# An antibody Fv against ribosomal protein uS19

The binder covers a surface of bacterial small ribosomal subunit protein uS19 made of exposed strands, an adjoining loop and short helices. All structures and binding effects described here come from computation, and none has been measured.

Target sequence: MSRSMKKGPFVDPKLLKKVTRQKEQGGREPIKTWARACVVVPEFVGHTFLVHNGKMHVRVYATEEMVGHKLGEFAPTRVFRSHGGAGSKAAAAAAPAAAPAAAAAKK

Starting Fv: VH: QVQLQESGPGLVKPSETLSLTCSVSGGSISGYFWTWIRQPPGKGLEWVGYILDPDFTSYNPSLKSRITISVAPSKNHFSLELTSMTAADTAVYYCARENRRGGFGLDYWGQGTLVTVSS VL: DIVMTQSPVSLPVTPGEPASISCNSSQSLELPKKSKNLDWYLQKPGQSPKLMIYLGSKRYFGVPDRFSGSGSGTDFTLKISRVEAEDVGVYYCMQSVGNEETFGPGTRVDIK

Predicted structure:
Amino acid sequence: MSRSMKKGPFVDPKLLKKVTRQKEQGGREPIKTWARACVVVPEFVGHTFLVHNGKMHVRVYATEEMVGHKLGEFAPTRVFRSHGGAGSKAAAAAAPAAAPAAAAAKK
Amino acid sequence: QVQLQESGPGLVKPSETLSLTCSVSGGSISGYFWTWIRQPPGKGLEWVGYILDPDFTSYNPSLKSRITISVAPSKNHFSLELTSMTAADTAVYYCARENRRGGFGLDYWGQGTLVTVSS
Amino acid sequence: DIVMTQSPVSLPVTPGEPASISCNSSQSLELPKKSKNLDWYLQKPGQSPKLMIYLGSKRYFGVPDRFSGSGSGTDFTLKISRVEAEDVGVYYCMQSVGNEETFGPGTRVDIK
Repeated sequence: MSRSMKKGPFVDPKLLKKVTRQKEQGGREPIKTWARACVVVPEFVGHTFLVHNGKMHVRVYATEEMVGHKLGEFAPTRVFRSHGGAGSKAAAAAAPAAAPAAAAAKK
Repeated sequence: QVQLQESGPGLVKPSETLSLTCSVSGGSISGYFWTWIRQPPGKGLEWVGYILDPDFTSYNPSLKSRITISVAPSKNHFSLELTSMTAADTAVYYCARENRRGGFGLDYWGQGTLVTVSS
Repeated sequence: DIVMTQSPVSLPVTPGEPASISCNSSQSLELPKKSKNLDWYLQKPGQSPKLMIYLGSKRYFGVPDRFSGSGSGTDFTLKISRVEAEDVGVYYCMQSVGNEETFGPGTRVDIK
């Protein structure tokens, strides 16, 4: 519960250290984190975080537009019914993978 | 460069288990979401699932009870098992690399392998 | 439960003319906020799909600048400013909100 608005950014030092270490090694492997209250800082941009939402880790790719927001905002506790969202997302009727069209392409 | 190659049987009998392997060359297995996608003949693409590591997998909910995706880093392989096959599972199966390290999607794909379910 | 649709189903084009393909989702693809979880793929005849656009609007390596992606929320568009013969194929959008992924049904682009 957070009815109060907190001022000032919180940056989790362990998370920042992990990001810094990855940059030094030239890597950007996904980083598991529980630090939902951590503010996205410019150093995080271009990294993928696996942010815990209370049930599972959710993938979050940090973009410039996220800077200043908390990581947890991007991994809400209720992610649009993902639990019951087991879709009959069978392939919709779609144009077939075309055999090569025999039409002569103009150069 | 990174190359992916599917291998496994092209024909599976109804009710049997499909087992496919994707070999990865020219790159590391670590840090990517290794993905299976399928395409029934004449139809669109369907996401099957992915694995980052044994503790982080995600499966298409409509198939999830039948899917097992695993990774063998020492062999630079990952695999798909799909149980209780039916004619509806006939498709070209692709393996692909989902590269979220740079924010990309599925940046490398195998050539695909046709799997036919026939009695 | 994200349902993806694309329009048109088939798009015949004249070389040199612009083309526009729509992708729509049943829920916002900017969830979490300010994240555009939408990619575009091209499957040329007889080939595996290839990544074209990621994060809604960014071109993958080697993709010509005649391709552009735009949109937000539930409505996304892929535009080709001047279609070339090599652009023929089926275009798929894909959502990646959270941990699950869904392809759109595809839009076939052919030369008239």

Numbering is sequential along each chain and follows no antibody scheme. Binder residues carry the prefix VH or VL; all others belong to the target. Each design is built on and compared with the reference, the best design so far.

In the starting model, the target's strand residue R59 meets VH F33, VH Y50, VH E98 and VL E101. The loop from R28 to P30 faces VH, while E65 and F74 face CDR-L1.

## CDR-L1 and the rim of the R59 site

Design 1 makes the substitution VL K34G, replacing a lysine that rests against E65. On this prediction, binding would be stronger. The glycine only grazes M66 and F74, and the pose shifts so that VL L31 takes over from VL P32 against F74. Glycine's small size and flexibility may let the loop settle more comfortably. This design becomes the reference.

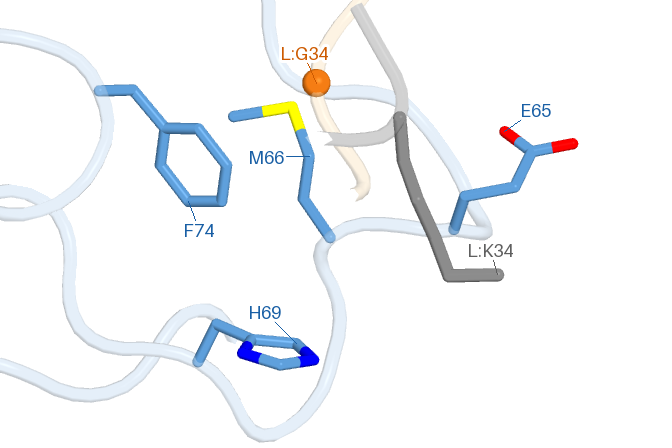
VL K34G near E65, M66, H69 and F74, with the old side chain gray, the new one orange and target residues blue. Throughout, dashed lines are the polar contacts of just the one model drawn; the discussion ignores those that don't recur across predictions.

Design 2 combines VH F33W, VL S35D and VL L55M. VH F33 lies against P30 and R59, VL S35 brushes Y61, T63 and M66, and VL L55 contacts Y61. All told, the variant is predicted to bind far more weakly. It yields no reliable model of the complex, so contacts cannot explain the loss.

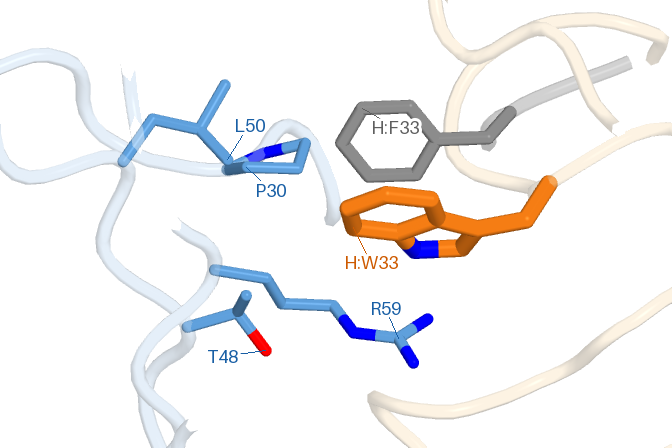
VH F33W with P30, T48, L50 and R59.

Design 3 joins VH F33W to VL P32S and VL N99S. VL P32 grazes F74, and VL N99 hydrogen-bonds to the backbone of H57 and R59. The computed call is far worse. Again the binder cannot be placed with confidence. The shared tryptophan may be too bulky beside P30 and R59, but neither design isolates it.

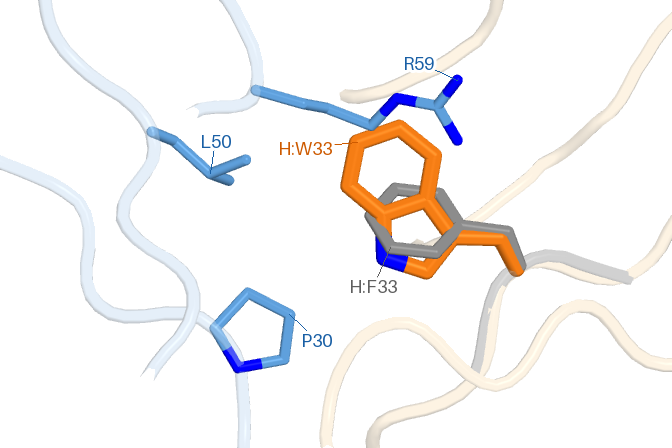
VH F33W, laid onto the reference pose, with P30, L50 and R59.

Design 4 carries VH Y50W, VH G102K and VL V97Q. VH Y50 both contacts and hydrogen-bonds to R59, the backbone of VH G102 bonds to Y61, and VL V97 has no stable contact. Scoring suggests much poorer binding. The tryptophan still touches R59, but both hydrogen bonds disappear, and the glutamine makes no lasting contact. Those losses probably outweigh a new bond from the backbone of VL G34 to T63.

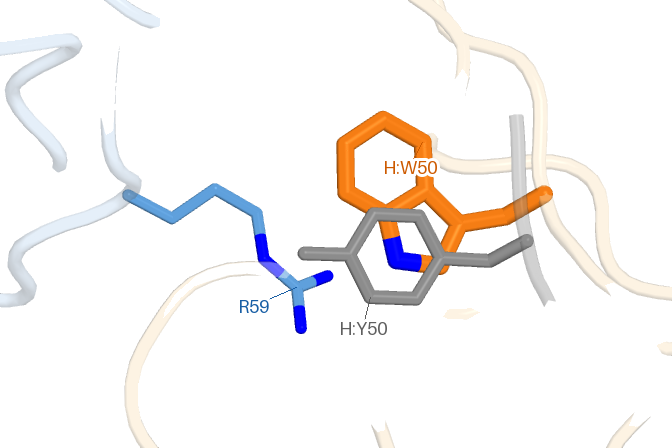
VH Y50W beside R59.

Design 5 introduces VL S35V alone, where serine lightly touches Y61, T63 and M66. On this prediction, binding would be much weaker. Valine fits against T63 and M66 and VL P32 regains F74, but VL K33 leaves H69 and VL L55 leaves Y61. In this reference, the branched side chain may gain its contacts by displacing its neighbors.

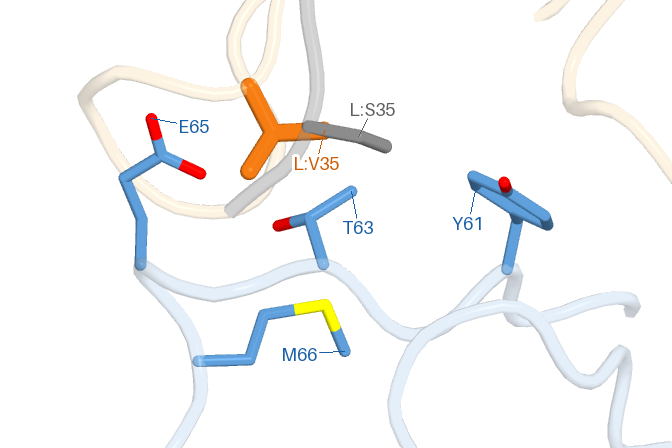
VL S35V among Y61, T63, E65 and M66.

## CDR-H3 and the neighboring loops

Design 6 combines VH E98N, VH R101D and VH G105A. VH E98 forms a salt bridge with R59, VH R101 lies against R28, and VH G105 has no stable contact. All told, the variant is predicted to bind more strongly.

The asparagine only brushes R59, the aspartate's backbone hydrogen-bonds to Y61, and the alanine stays clear of the target. VH F104 moves onto T48 and R59, while VH R100 trades its backbone bond to T48 for contact with R28. VH S30 loses E29, and VH F56 loses R59. Less positive charge near R28 and the newly seated phenylalanine may repay the lost salt bridge, although no substitution can be credited alone. All three carry forward in the new reference.

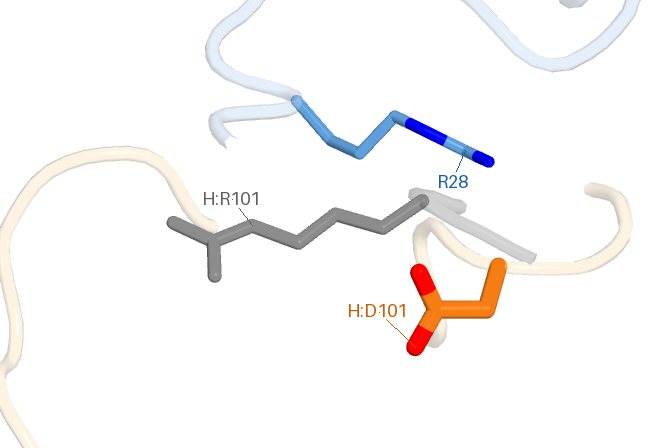
VH R101D near R28, with the old binder laid onto the new pose.

Design 7 carries VH R100Q, VH G103F and VL S96Y. VH R100 contacts R28, while VH G103 and VL S96 graze Y61 and R59, respectively. The computed call is worse. Glutamine keeps R28 and bonds to its backbone, and VH F104 reaches V60, yet both new rings remain marginal contacts. They may add bulk without useful packing.

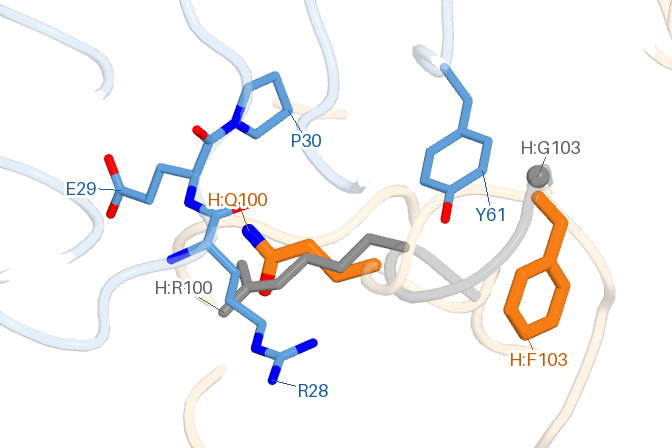
VH R100Q and VH G103F with R28, E29, P30 and Y61, the old binder laid onto the new pose.

Design 8 combines VL L29V, VL P32L and VL S35V. In this reference, VL L29 has no stable contact, VL P32 touches E65, M66 and F74, and VL S35 contacts and hydrogen-bonds to T63. Scoring suggests essentially unchanged binding. VL L32 meets H69 and F74, VL V35 takes over E65 and M66, and VL V29 stays away. The cost of VL S35V in design 5 thus seems to depend on context, or is offset here. The reference stands.

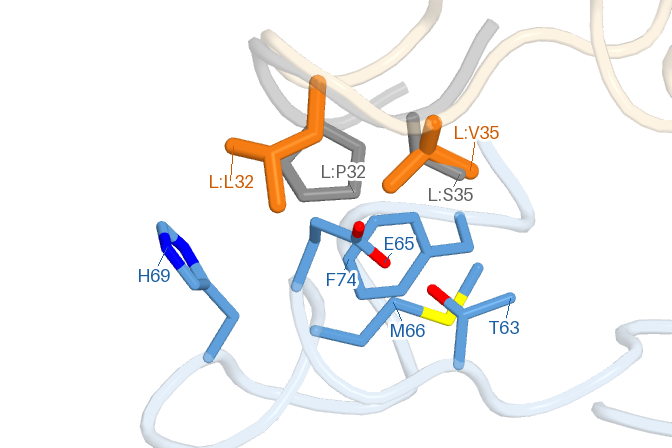
VL P32L and VL S35V with T63, E65, M66, H69 and F74.

Design 9 carries VH F33D, VH F104V and VL E100M. VH F33 covers P30 and R59, VH F104 covers T48, R59 and Y61, and VL E100 just reaches R59. On this prediction, binding would be far weaker. No dependable pose emerges. Removing two aromatic rings around R59 is a plausible cause, but there are no contacts to confirm it.

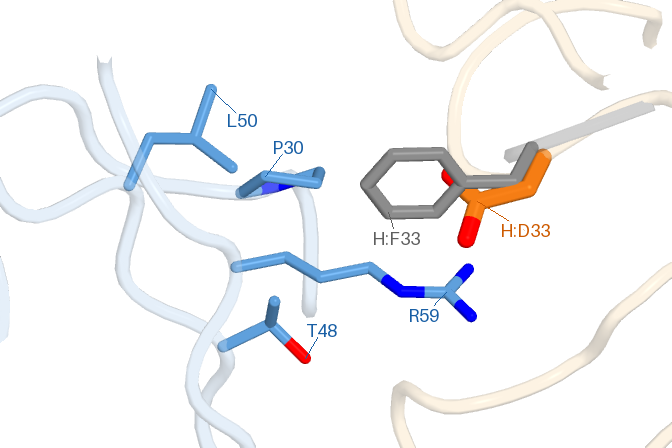
VH F33D, laid onto the reference pose, with P30, T48, L50 and R59.

Design 10 combines VH L52F, VH G103V and VH F104T. VH L52 rests on P30, VH G103 grazes Y61, and VH F104 spans T48, R59 and Y61. All told, the variant is predicted to bind far more weakly. VH F52 extends to K32 and L50, VH D53 pairs with K32, and VH V103 touches T48, but VH T104 keeps only R59. Binder contacts with R28 and F74 also loosen. Threonine probably cannot replace the ring's broad surface, though the effects are entangled.

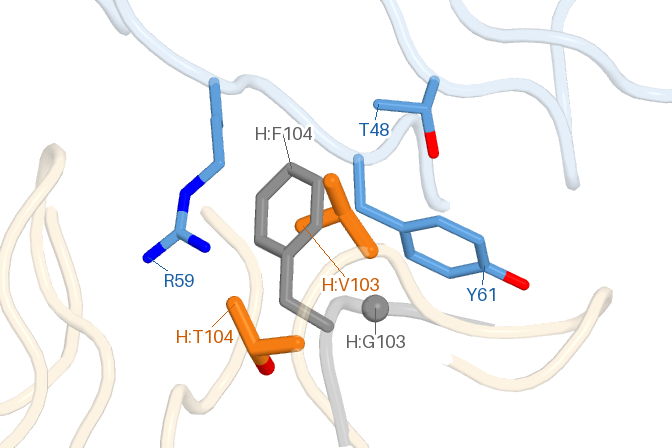
VH F104T and VH G103V with T48, R59 and Y61, the old binder laid onto the new pose.

Design 11 makes VH G103V alone, at the glycine that grazes Y61. The computed call is worse. Valine packs against Y61 and the pose shifts, so the added contact does not explain the result. The loop may need glycine's compactness or backbone freedom, which would also fit designs 7 and 10.

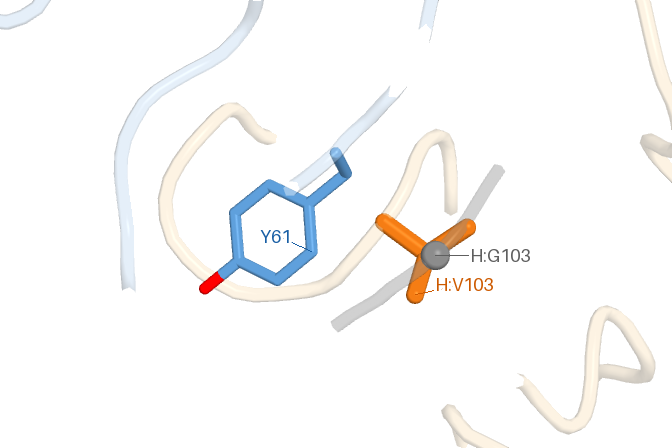
VH G103V beside Y61.

## CDR-L3 and CDR-H2 along the strands

Design 12 introduces VL E101S, replacing a glutamate that forms a salt bridge with R59. Scoring suggests about the same binding. Serine hydrogen-bonds to R59 instead. VH Y50 loses its bond to R59 and VL S35 its packing on T63, while VH S30, VH F33 and VH L52 gain E29, T48 and L50, respectively. A neutral polar partner apparently suffices, given this compensation. The reference is retained.

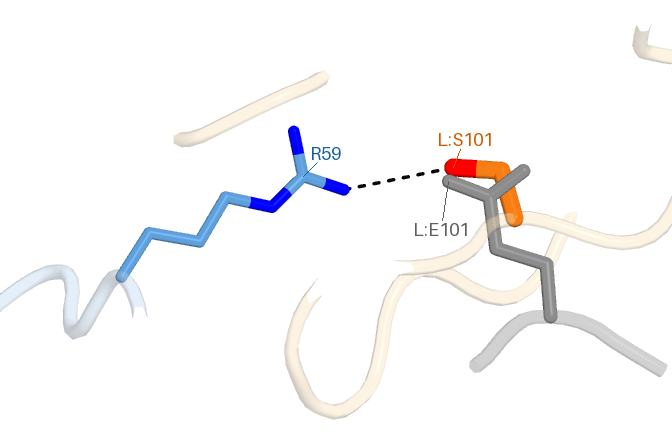
VL E101S beside R59.

Design 13 replaces the same salt-bridging glutamate through VL E101R. On this prediction, binding would be much weaker. The arginine finds no stable contact, and VL P32 leaves F74 as VL K33 meets H69. Repulsion from R59 is the likely reason, since neutral serine is tolerated.

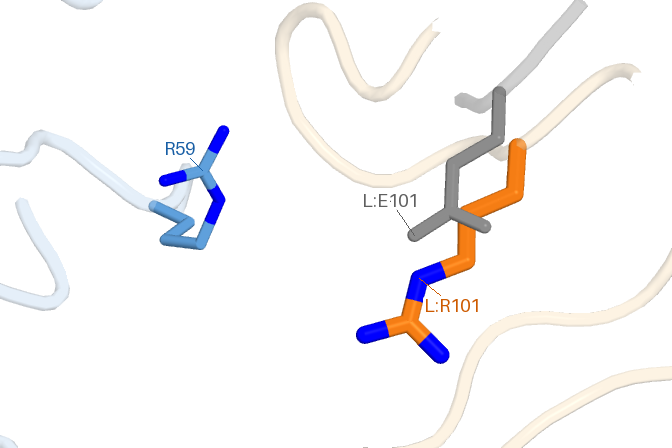
VL E101R near R59.

Design 14 makes VH L52G, at the leucine resting on P30. All told, the variant is predicted to bind more weakly. Glycine has no lasting target contact, which probably deprives the proline ring of a nonpolar partner.

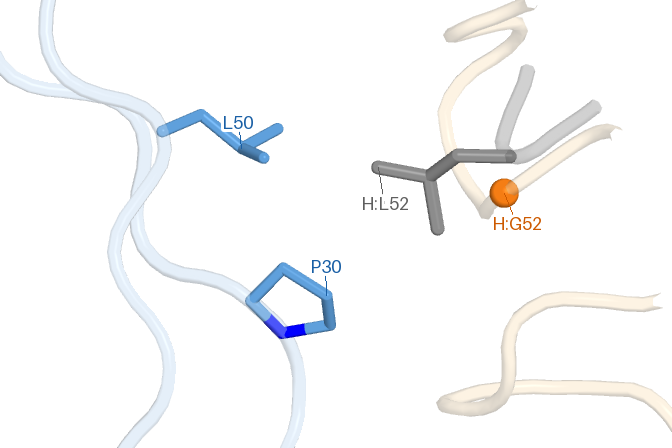
VH L52G near P30 and L50.

Design 15 combines VH G102W, VL G34K and VL N99F. The two glycines graze Y61 and E65, respectively, while VL N99 touches V58 and bonds to the backbone of H57 and R59. The computed call is far worse. Tryptophan only brushes Y61, and the restored lysine contacts M66 and F74. Phenylalanine keeps V58 but cannot make the asparagine's hydrogen bonds, and VL G98 loses its backbone bond to R59. This loss along the strand probably contributes, as may reversing design 1.

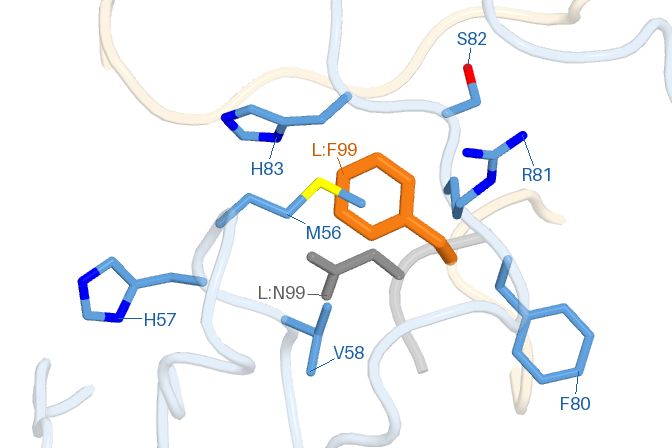
VL N99F with M56, H57, V58, F80, R81, S82 and H83.

## The interface as a whole

The best design overall is design 6, carrying VL K34G, VH E98N, VH R101D and VH G105A. It is predicted to bind far better than the starting Fv, with a confidently modelled interface. Its framework also touches the target's tail, including S82, P96 and A104, but no substitution probes those contacts.

Final Fv: VH: QVQLQESGPGLVKPSETLSLTCSVSGGSISGYFWTWIRQPPGKGLEWVGYILDPDFTSYNPSLKSRITISVAPSKNHFSLELTSMTAADTAVYYCARNNRDGGFALDYWGQGTLVTVSS VL: DIVMTQSPVSLPVTPGEPASISCNSSQSLELPKGSKNLDWYLQKPGQSPKLMIYLGSKRYFGVPDRFSGSGSGTDFTLKISRVEAEDVGVYYCMQSVGNEETFGPGTRVDIK

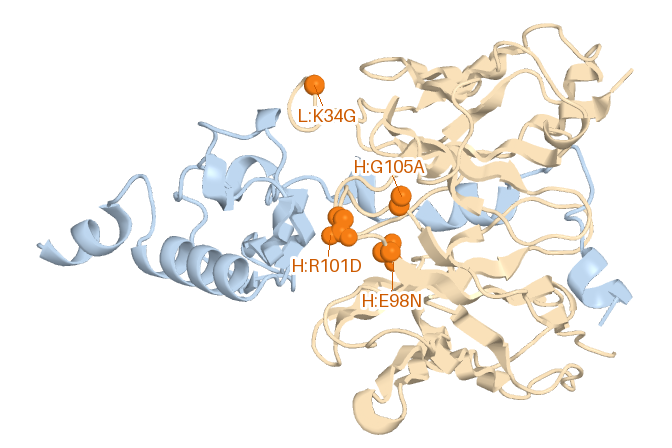
The final complex, with the target pale blue, the binder pale orange and side chains differing from the start as orange spheres.

The predictions favor surrounding R59 with the aromatic rings of VH F33, VH Y50 and VH F104, and hydrogen-bonding to its strand through VL G98 and VL N99, although these positions change only in combinations. They favor an acidic or small polar residue at VL 101, a nonpolar side chain at VH 52 against P30, and glycine at VL 34 and VH 103. Serine is the safer choice at VL 35, and the CDR-H3 set of VH N98, VH D101 and VH A105 is best kept together. They disfavor positive charge facing R59, loss of the aromatic cover or strand hydrogen bonds, and added bulk at VH 102 and VH 103 beside Y61.